Side-chain changes in a minibinder against a TetR/AcrR family regulator domain

A tryptophan on a loop between helices marked the site examined here, on the C-terminal domain-containing protein of a TetR/AcrR family transcriptional regulator from Actinomycetes. The starting binder had 72 residues, forming three helices and a short tail. All structures and effects on binding were computed predictions, and none was measured.

Target sequence: MALSRTDIVQAALQLLDEVGLERLSLRGLATKLEVKAATLYWYVKSKQELIDEMAAAMMAAAWQDDVPKPSEPWDVWLTWVARSQRSGMLSRRDGALLAVRSSQTDDQWQAVEGLLHMLQRDGFSLDDAMRGLGALTNFVLGSTLEEQQAMGQKGAVTTMQEPDTFPLSARALTGTKDFDAMFTHGLTLILDGMRLRVRRFEA

Starting binder sequence: MKKYTEDELIELREKAISAHRANPTIETLLDLLLVFKKVRRYLADNSDDKKSEEFEELVRELQNILSGLVRV

Predicted starting complex, target first:
């Protein structure tokens, strides 16, 4: 049976789960697929091309099924986007790092254009829409990357050597271990900030 | 639920992409999301089947479009 590009990408995602992004290699992938490296090179020209296709497949596969209606306001849509992106990155070992290392393609701008259209429909200037999306995207990436690094360091939980000397920090450190609560709080801060920006046009 | 063939999914993708390229809005983006939902269902139902080269390109294209927003 002929090897397909979809098969290669899915095997690569499985290999990512097994060895992590640092140890992912075209040689290791060829071994997993039981093909020669030259055969694999026919389909995928570089590790970077493989990374780009893996990230696209991972992110597209893990979005939430409860897609908002087109009439829903911007904050409902951006909540869905943020949670879908987090879910996608958490679906694979090193998924957030994979997403960070991927190159952006012209096709990805098609989704961004639709979101910018919605934000302008709902009263945002283009500058505020672009910067708000950027802030949201950076938060999702950073928050999810931090979460995955903490999870990958099993048993290596940061502990405070002098909790009585630094009581505020000791209490804060305990509270930051609820990654779902941390994500929701940060998302709320960004959306509330964006809401204040759009309200400034109202008389 | 209606089952789709490869040819039907290729046609749905062509219509949705053409509409979105002509007028990229949240409505046309939703249409792409719904096509990809059908594509995901088809891939799950036909995981061992050989897919045409055209269908493989459809899958790749939709994945690229819908993975956006990581780096605005």
């Amino acid at each position: 049976m002929a090897l397909s590009r979809t098969d290669i990408v899915q095997a690569a995602l499985q290999l990512l789960d097994e060895v992590g992004l640092e140890r992912l290699s075209l040689r290791g992938l060829a071994t997993k697929l039981e093909v020669k490296a030259a055969t694999l090179y026919w389909y995928v020209k570089s590790k970077q091309e493989l990374i780009d296709e893996m990230a696209a497949a991972m992110m597209a596969a893990a979005w939430q099924d409860d897609v908002p209606k087109p009439s829903e306001p911007w904050d409902v849509w951006l909540t869905w986007v943020a949670r879908s992106q987090r879910s996608g990155m958490l679906s694979r070992r090193d998924g957030a790092l994979l997403a960070v290392r991927s190159s952006q393609t012209d096709d990805q701008w098609q989704a961004v254009e639709g979101l910018l259209h919605m934000l302008q429909r709902d009263g945002f200037s283009l500058d505020d829409a672009m910067r708000g999306l950027g802030a949201l995207t950076n938060f999702v990436l950073g928050s999810t990357l931090e979460e995955q690094q903490a999870m990958g360091q099993k048993g290596a939980v940061t502990t405070m050597q002098e909790p009585d000397t630094f009581p505020l920090s000791a209490r804060a450190l305990t509270g930051t271990k609820d990654f779902d609560a941390m994500f929701t709080h940060g998302l709320t801060l960004i959306l509330d900030g964006m809401r204040l920006r759009v309200r400034r046009f109202e008389a | 639920m209606k089952k789709y063939t490869e040819d039907e999914l290729i046609e749905l993708r062509e219509k949705a992409i053409s509409a979105h390229r002509a007028n990229p809005t949240i409505e046309t983006l939703l249409d792409l999301l719904l096509v990809f939902k059908k594509v995901r269902r088809y891939l799950a139902d036909n995981s061992d089947d050989k897919k045409s080269e055209e269908f493989e390109e459809l899958v790749r294209e939709l994945q690229n479009i819908l993975s956006g927003l990581v780096r605005v």

Each mutant was made from the baseline, the best design up to that point, and compared with it. All changes were in the binder.

The Thr25→Ile mutant was predicted to bind far more weakly than the baseline. Thr25, in the loop leading into binder helix 2, had rested against target His117. The mutant could not be placed reliably on the target. A hydroxyl may suit this turn better than a larger hydrocarbon, but no contacts were available to check that. The baseline stood.

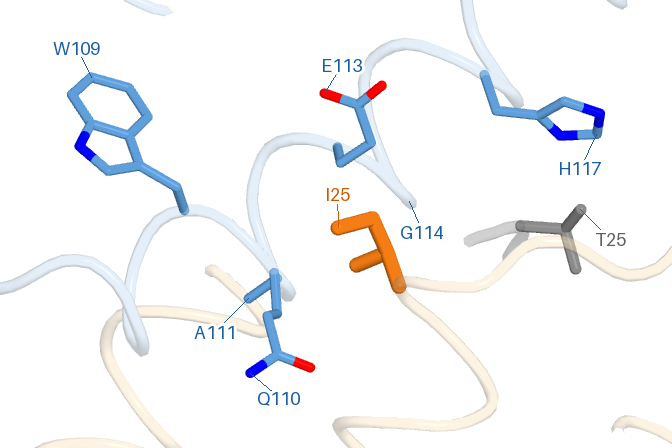
Thr25→Ile, overlaid on the earlier pose near target Glu113, Gly114 and His117, with the old side chain gray, the new one orange and target residues blue. In every panel, a dashed line is a polar contact in that particular model; only those that persist from model to model count as bonds in the text.

Phe36→Ala, Glu56→Gln and Gln63→Leu together probably impaired binding, by the model's estimate. In binder helix 2, Phe36 had covered target Ala60, whereas alanine met target Trp63. In helix 3, Glu56 had hydrogen-bonded to both the side chain and backbone of target Thr6, while glutamine bonded to the backbone of target Arg5 instead. Leucine kept the glutamine's contacts with target Ala56, Ala57 and Ala60. The loss could not be assigned to one change, and none was kept.

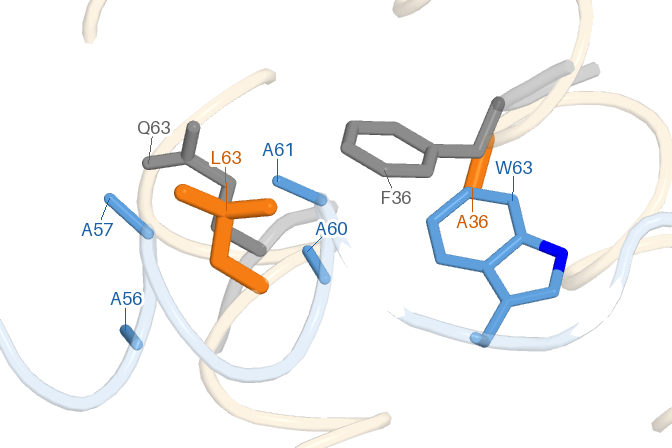
Gln63→Leu and Phe36→Ala with target Ala56, Ala57, Ala60 and Trp63.

With Glu56→Arg alone, the modelled association was weaker than in the baseline. Arginine lay against target Ser4 and gave up the hydrogen bonds to target Thr6. A carboxylate can accept bonds from a hydroxyl and a backbone amide, whereas arginine is a donor, which plausibly explained the loss. Glu56 was retained.

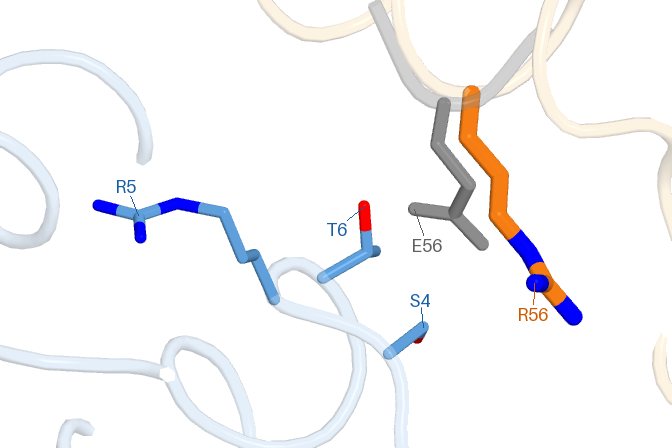
Glu56→Arg beside target Ser4, Arg5 and Thr6.

The Leu69→Phe mutant's computed engagement with the target intensified. In the binder's tail, leucine had touched target Val81, Ala111, Val112 and Leu115. Phenylalanine lay against target Gln85 and Thr137 instead, while binder Val70 picked up target Val112 and binder Val72 left target Leu133. The larger ring appeared to reseat the tail in a better-fitting arrangement. This mutant became the baseline.

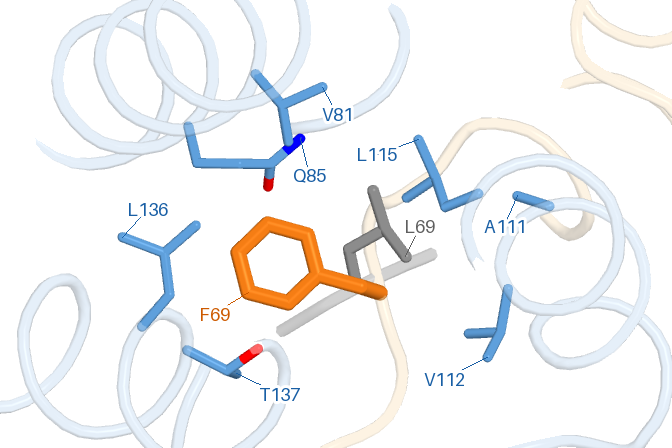
Leu69→Phe among target Val81, Gln85, Val112, Leu115 and Thr137.

The combination of Glu27→Ile, Arg40→His and Gln63→Arg seemed to hurt badly in the prediction. In binder helix 2, Glu27 had met target Pro70, and Arg40 had grazed target Ala61 and Trp63. Binder Gln63 had covered the target's alanine patch, a surface offering no acidic partner to an arginine. No dependable complex emerged, leaving the cause unresolved, and the set was dropped.

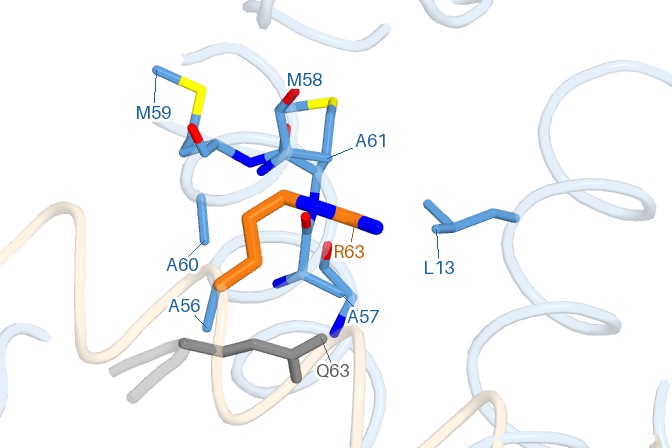
Gln63→Arg, overlaid on the earlier pose near target Ala56, Ala57 and Ala60.

When Glu56→Arg, Asn64→Tyr and Val70→Ile were tried together, modelled binding dropped sharply. Arginine again lost the bonds to target Thr6. Tyrosine, in binder helix 3, left target Asp107 and hydrogen-bonded to target Glu53. In the tail, valine had nestled against target Trp109 and Val112, but isoleucine only brushed target Thr137. New contacts, including a salt bridge from binder Arg40 to target Asp65, evidently did not compensate. Glu56→Arg had been unfavorable alone, and the disturbed tail may have added to the cost. The baseline was unchanged.

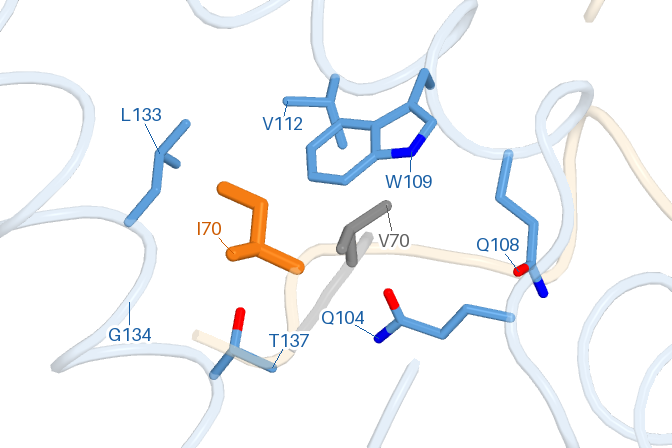
Val70→Ile with target Trp109, Val112 and Thr137.

The mutant carrying Ile26→Leu, Glu56→Trp and Gln63→Tyr was expected to bind more weakly than the baseline. At the start of binder helix 2, leucine preserved the contacts with target Pro70, Trp77 and Met118, and in helix 3 tyrosine still covered the alanine patch. Tryptophan leaned on target Ser4 and Thr6 without the glutamate's hydrogen bonds, and binder Arg60 lost its salt bridge to target Glu53. These polar losses were a plausible cause, though not an isolated one. The changes were discarded.

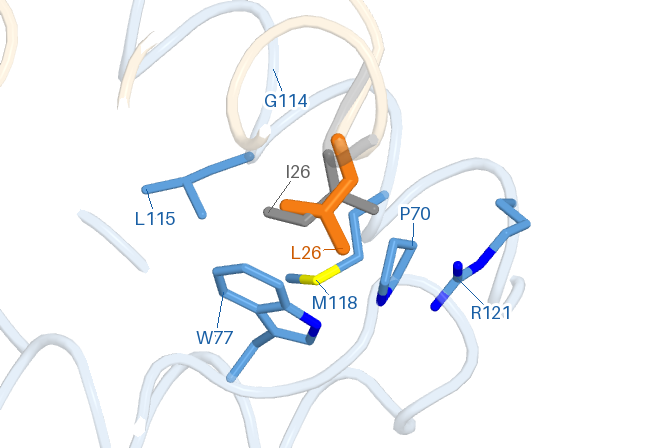
Ile26→Leu against target Pro70, Trp77 and Met118.

Phe36→Tyr, Ile65→His and Arg71→Ser amounted to a probable impairment in computed binding. Tyrosine stayed on target Ala60, and histidine, in binder helix 3, stayed on target Asp107 and Gln110. In the tail, Arg71 had hydrogen-bonded to the backbone of target Ser102 and touched target Gln104 and Leu141, whereas serine reached only Gln104. Shorter reach may have mattered, as may the added polarity at the other two positions. None was carried forward.

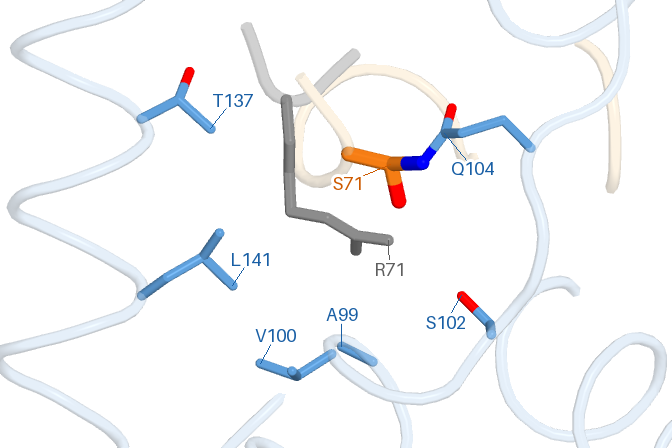
Arg71→Ser near target Ser102, Gln104 and Leu141.

In the mutant with Leu33→Phe, Arg40→Lys and Val72→Phe, the predicted association was stronger than in the baseline. Midway along binder helix 2, leucine had touched target Trp63 and Trp80, and phenylalanine met target Trp63 and Val67. Lysine, like the arginine before it, made only glancing contact. At the tail's end, valine had touched target Met130 and Gly134, while phenylalanine spread over target Trp109, Val112, Leu133 and Gly134. Fuller hydrophobic burial was a reasonable explanation, although no single change could be credited. All three entered the baseline.

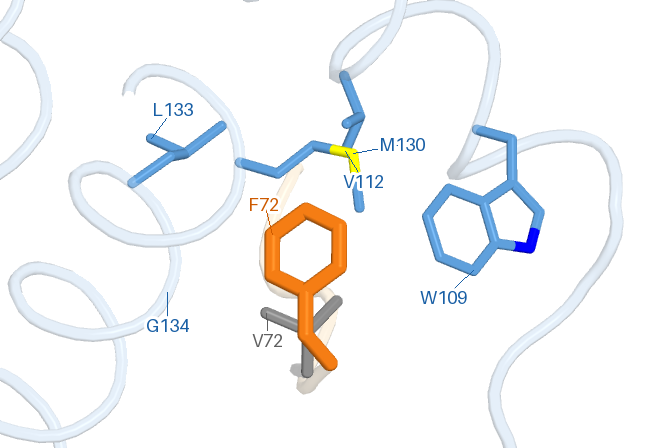
Val72→Phe among target Trp109, Val112, Met130, Leu133 and Gly134.

The Leu30→Tyr mutant's engagement likely increased, according to the model. In binder helix 2, leucine had touched target Val67 and Pro70. Tyrosine kept both and added target Pro68, Lys69 and Trp77, while the backbone of binder Ile26 gained a hydrogen bond to target His117. A flat ring probably covered this proline-containing loop more fully than leucine could. Tyr30 joined the baseline.

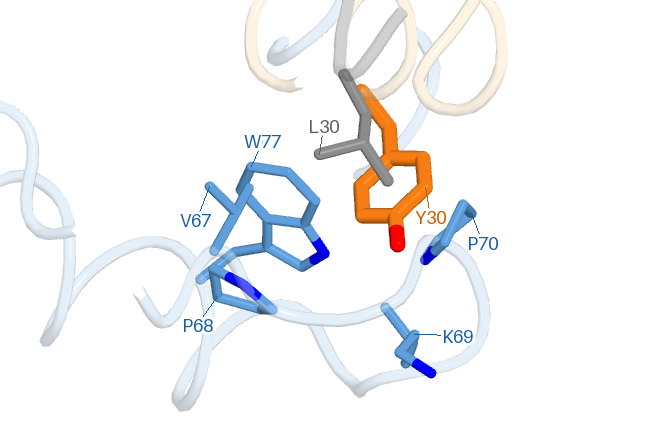
Leu30→Tyr along target Val67, Pro68, Lys69, Pro70 and Trp77.

The Lys37→Arg change seemed to do nothing to predicted binding. Both side chains, projecting from binder helix 2, lay against target Asp65 and hydrogen-bonded to its backbone. Either long, positive donor apparently served, and lysine stayed.

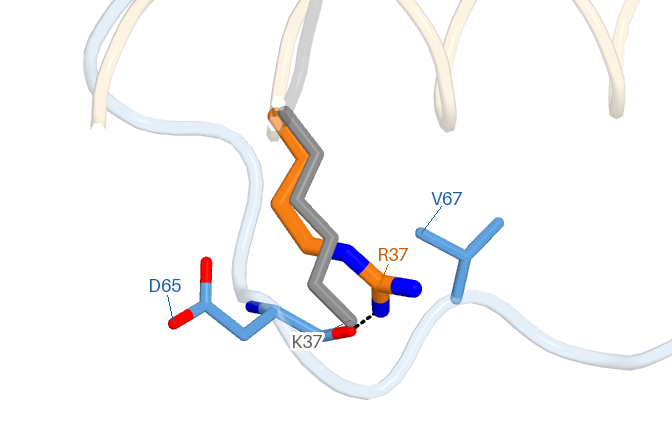
Lys37→Arg beside target Asp65 and Val67.

When Leu29→Ala, Lys50→Phe and Leu66→Arg were tried, binding fell steeply in the model. Leu29, in binder helix 2, had packed against target Ala111, Gly114 and Leu115. Lys50, in a binder loop, had scarcely reached target Ala2, and Leu66, in helix 3, had bonded through its backbone to target Trp63. The mutant had no trustworthy docked position. Lost hydrophobic bulk or a charge placed near the interface might have been responsible. The baseline was kept.

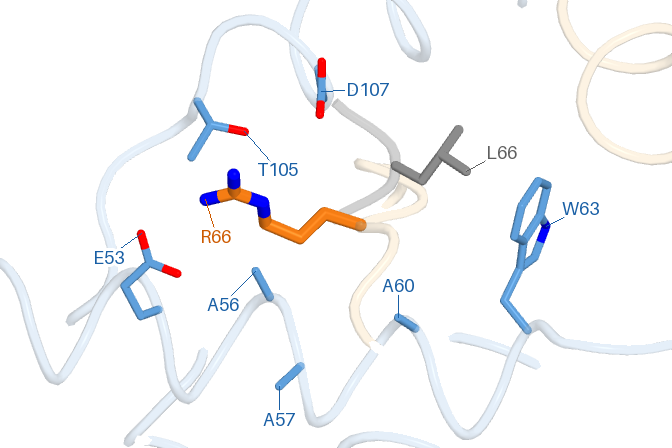
Leu66→Arg with target Ala56, Ala60, Trp63 and Asp107.

The Arg21→Lys mutant and the baseline were predicted to bind about equally. Arg21, in binder helix 1, had formed a salt bridge with target Asp107 in the starting design, but by now only skimmed target Gln110. Lysine rested on that same glutamine, suggesting a peripheral position that tolerated either base. Arginine was retained.

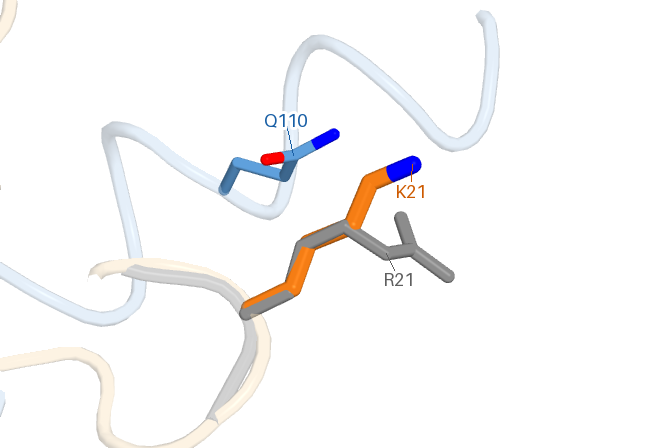
Arg21→Lys next to target Gln110.

Lys37→Val, Lys40→Leu and Phe72→Ile together produced a probable large impairment in modelled binding. The binder lysines had hydrogen-bonded to the backbone of target Asp65 and Trp63, respectively, which hydrocarbon side chains cannot do. Binder Phe72 had covered target Trp109, Met130, Leu133 and Gly134. With no reliable placement for the mutant, the loss of donors could not be separated from that of the ring. The set was rejected.

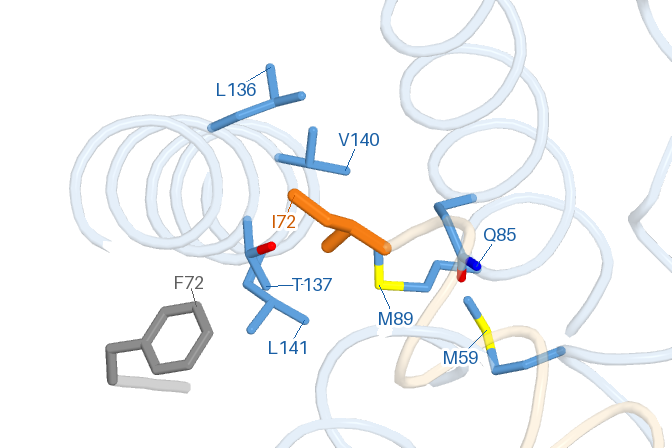
Phe72→Ile, overlaid on the earlier pose, with target Met59, Gln85, Met89, Thr137 and Leu141.

In the Asn64→Gly mutant, the computed association was about as strong as in the baseline. Asparagine had lain against target Asp107, while glycine only grazed it and target Ala56, Thr105 and Gln108. The side chain thus seemed to contribute little, and the baseline did not change.

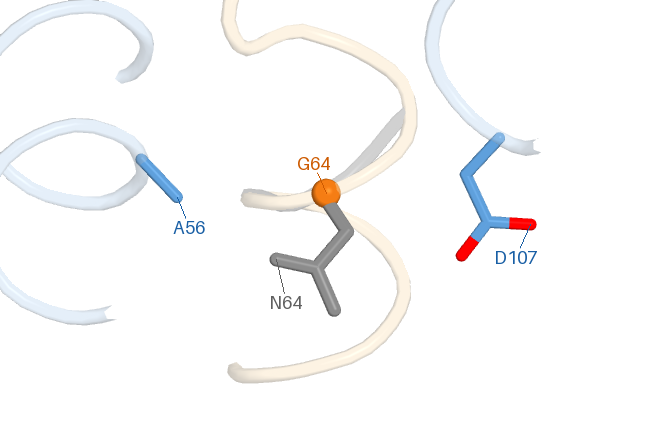
Asn64→Gly near target Ala56 and Asp107.

With Leu29→Val, Ser67→Phe and Gly68→Ala, predicted engagement with the target intensified. Valine kept target Ala111 but released target Gly114 and Leu115, and binder Ile26 picked up Leu115. In binder helix 3, Ser67 had touched target Ala56, whereas phenylalanine lay across target Met59, Ala60 and Trp63. Alanine, like glycine, hardly reached target Gln108. Binder Phe36 and Lys37 also gained contact with target Trp63, although binder Tyr30 and Phe33 left target Trp77. Closer packing around Trp63 offered an explanation, but the changes were not tested separately. All three were adopted.

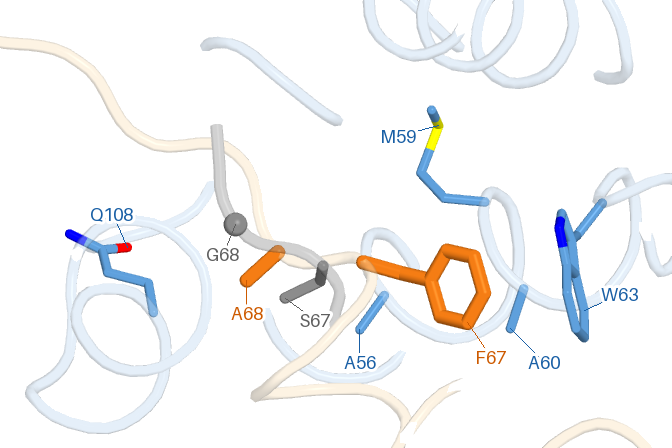
Ser67→Phe and Gly68→Ala with target Ala56, Met59, Ala60, Trp63 and Gln108.

The Asn64→Asp change seemed to hurt predicted binding. It put a negative charge beside target Asp107, and binder Phe36 and Lys37 lost contact with target Trp63, though binder Arg21 regained its salt bridge to Asp107. Because glycine had been tolerated here, charge repulsion was a likelier cause than loss of the amide. Asparagine was retained.

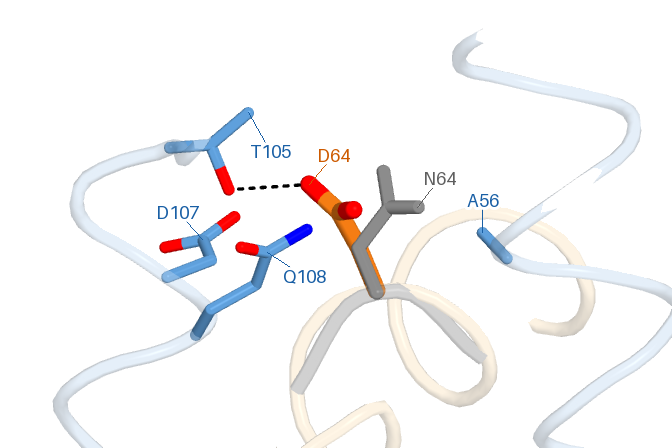
Asn64→Asp near target Thr105, Asp107 and Gln108.

The best design overall carried Leu29→Val, Leu30→Tyr, Leu33→Phe, Arg40→Lys, Ser67→Phe, Gly68→Ala, Leu69→Phe and Val72→Phe. It was predicted to bind far better than the starting design, with a confidently modelled interface.

Final binder sequence: MKKYTEDELIELREKAISAHRANPTIETVYDLFLVFKKVKRYLADNSDDKKSEEFEELVRELQNILFAFVRF

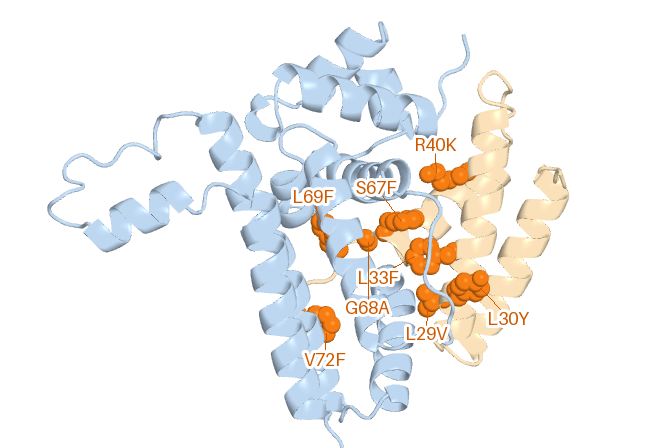
The whole final complex, with the target pale blue, the binder pale orange and side chains that differ from the start as orange spheres.

The predictions favored aromatic side chains on the target's hydrophobic surfaces. Support was most direct for binder Tyr30, along the target loop from Val67 to Pro70, and for binder Phe69, which finally sat among target Met59, Gln85, Met89, Ala99 and Leu141. Binder Phe33 and Phe67, against target Trp63, and binder Phe72, beside target Trp109 and Leu133, were favored only in combinations. Binder Ile26, Phe36 and Val70 completed this packing.

Among polar positions, the predictions favored an acceptor at binder Glu56 for target Thr6 and the native threonine at binder position 25. They were also consistent with keeping long, positive donors at binder positions 37 and 40, near target Trp63 and Asp65, and at 71, facing the target backbone around Val100. They disfavored isoleucine at binder position 25, arginine at 56 and an acid at 64 beside target Asp107. Every mutant that replaced binder Glu56 or Gln63 fared worse, although Gln63 was never changed alone.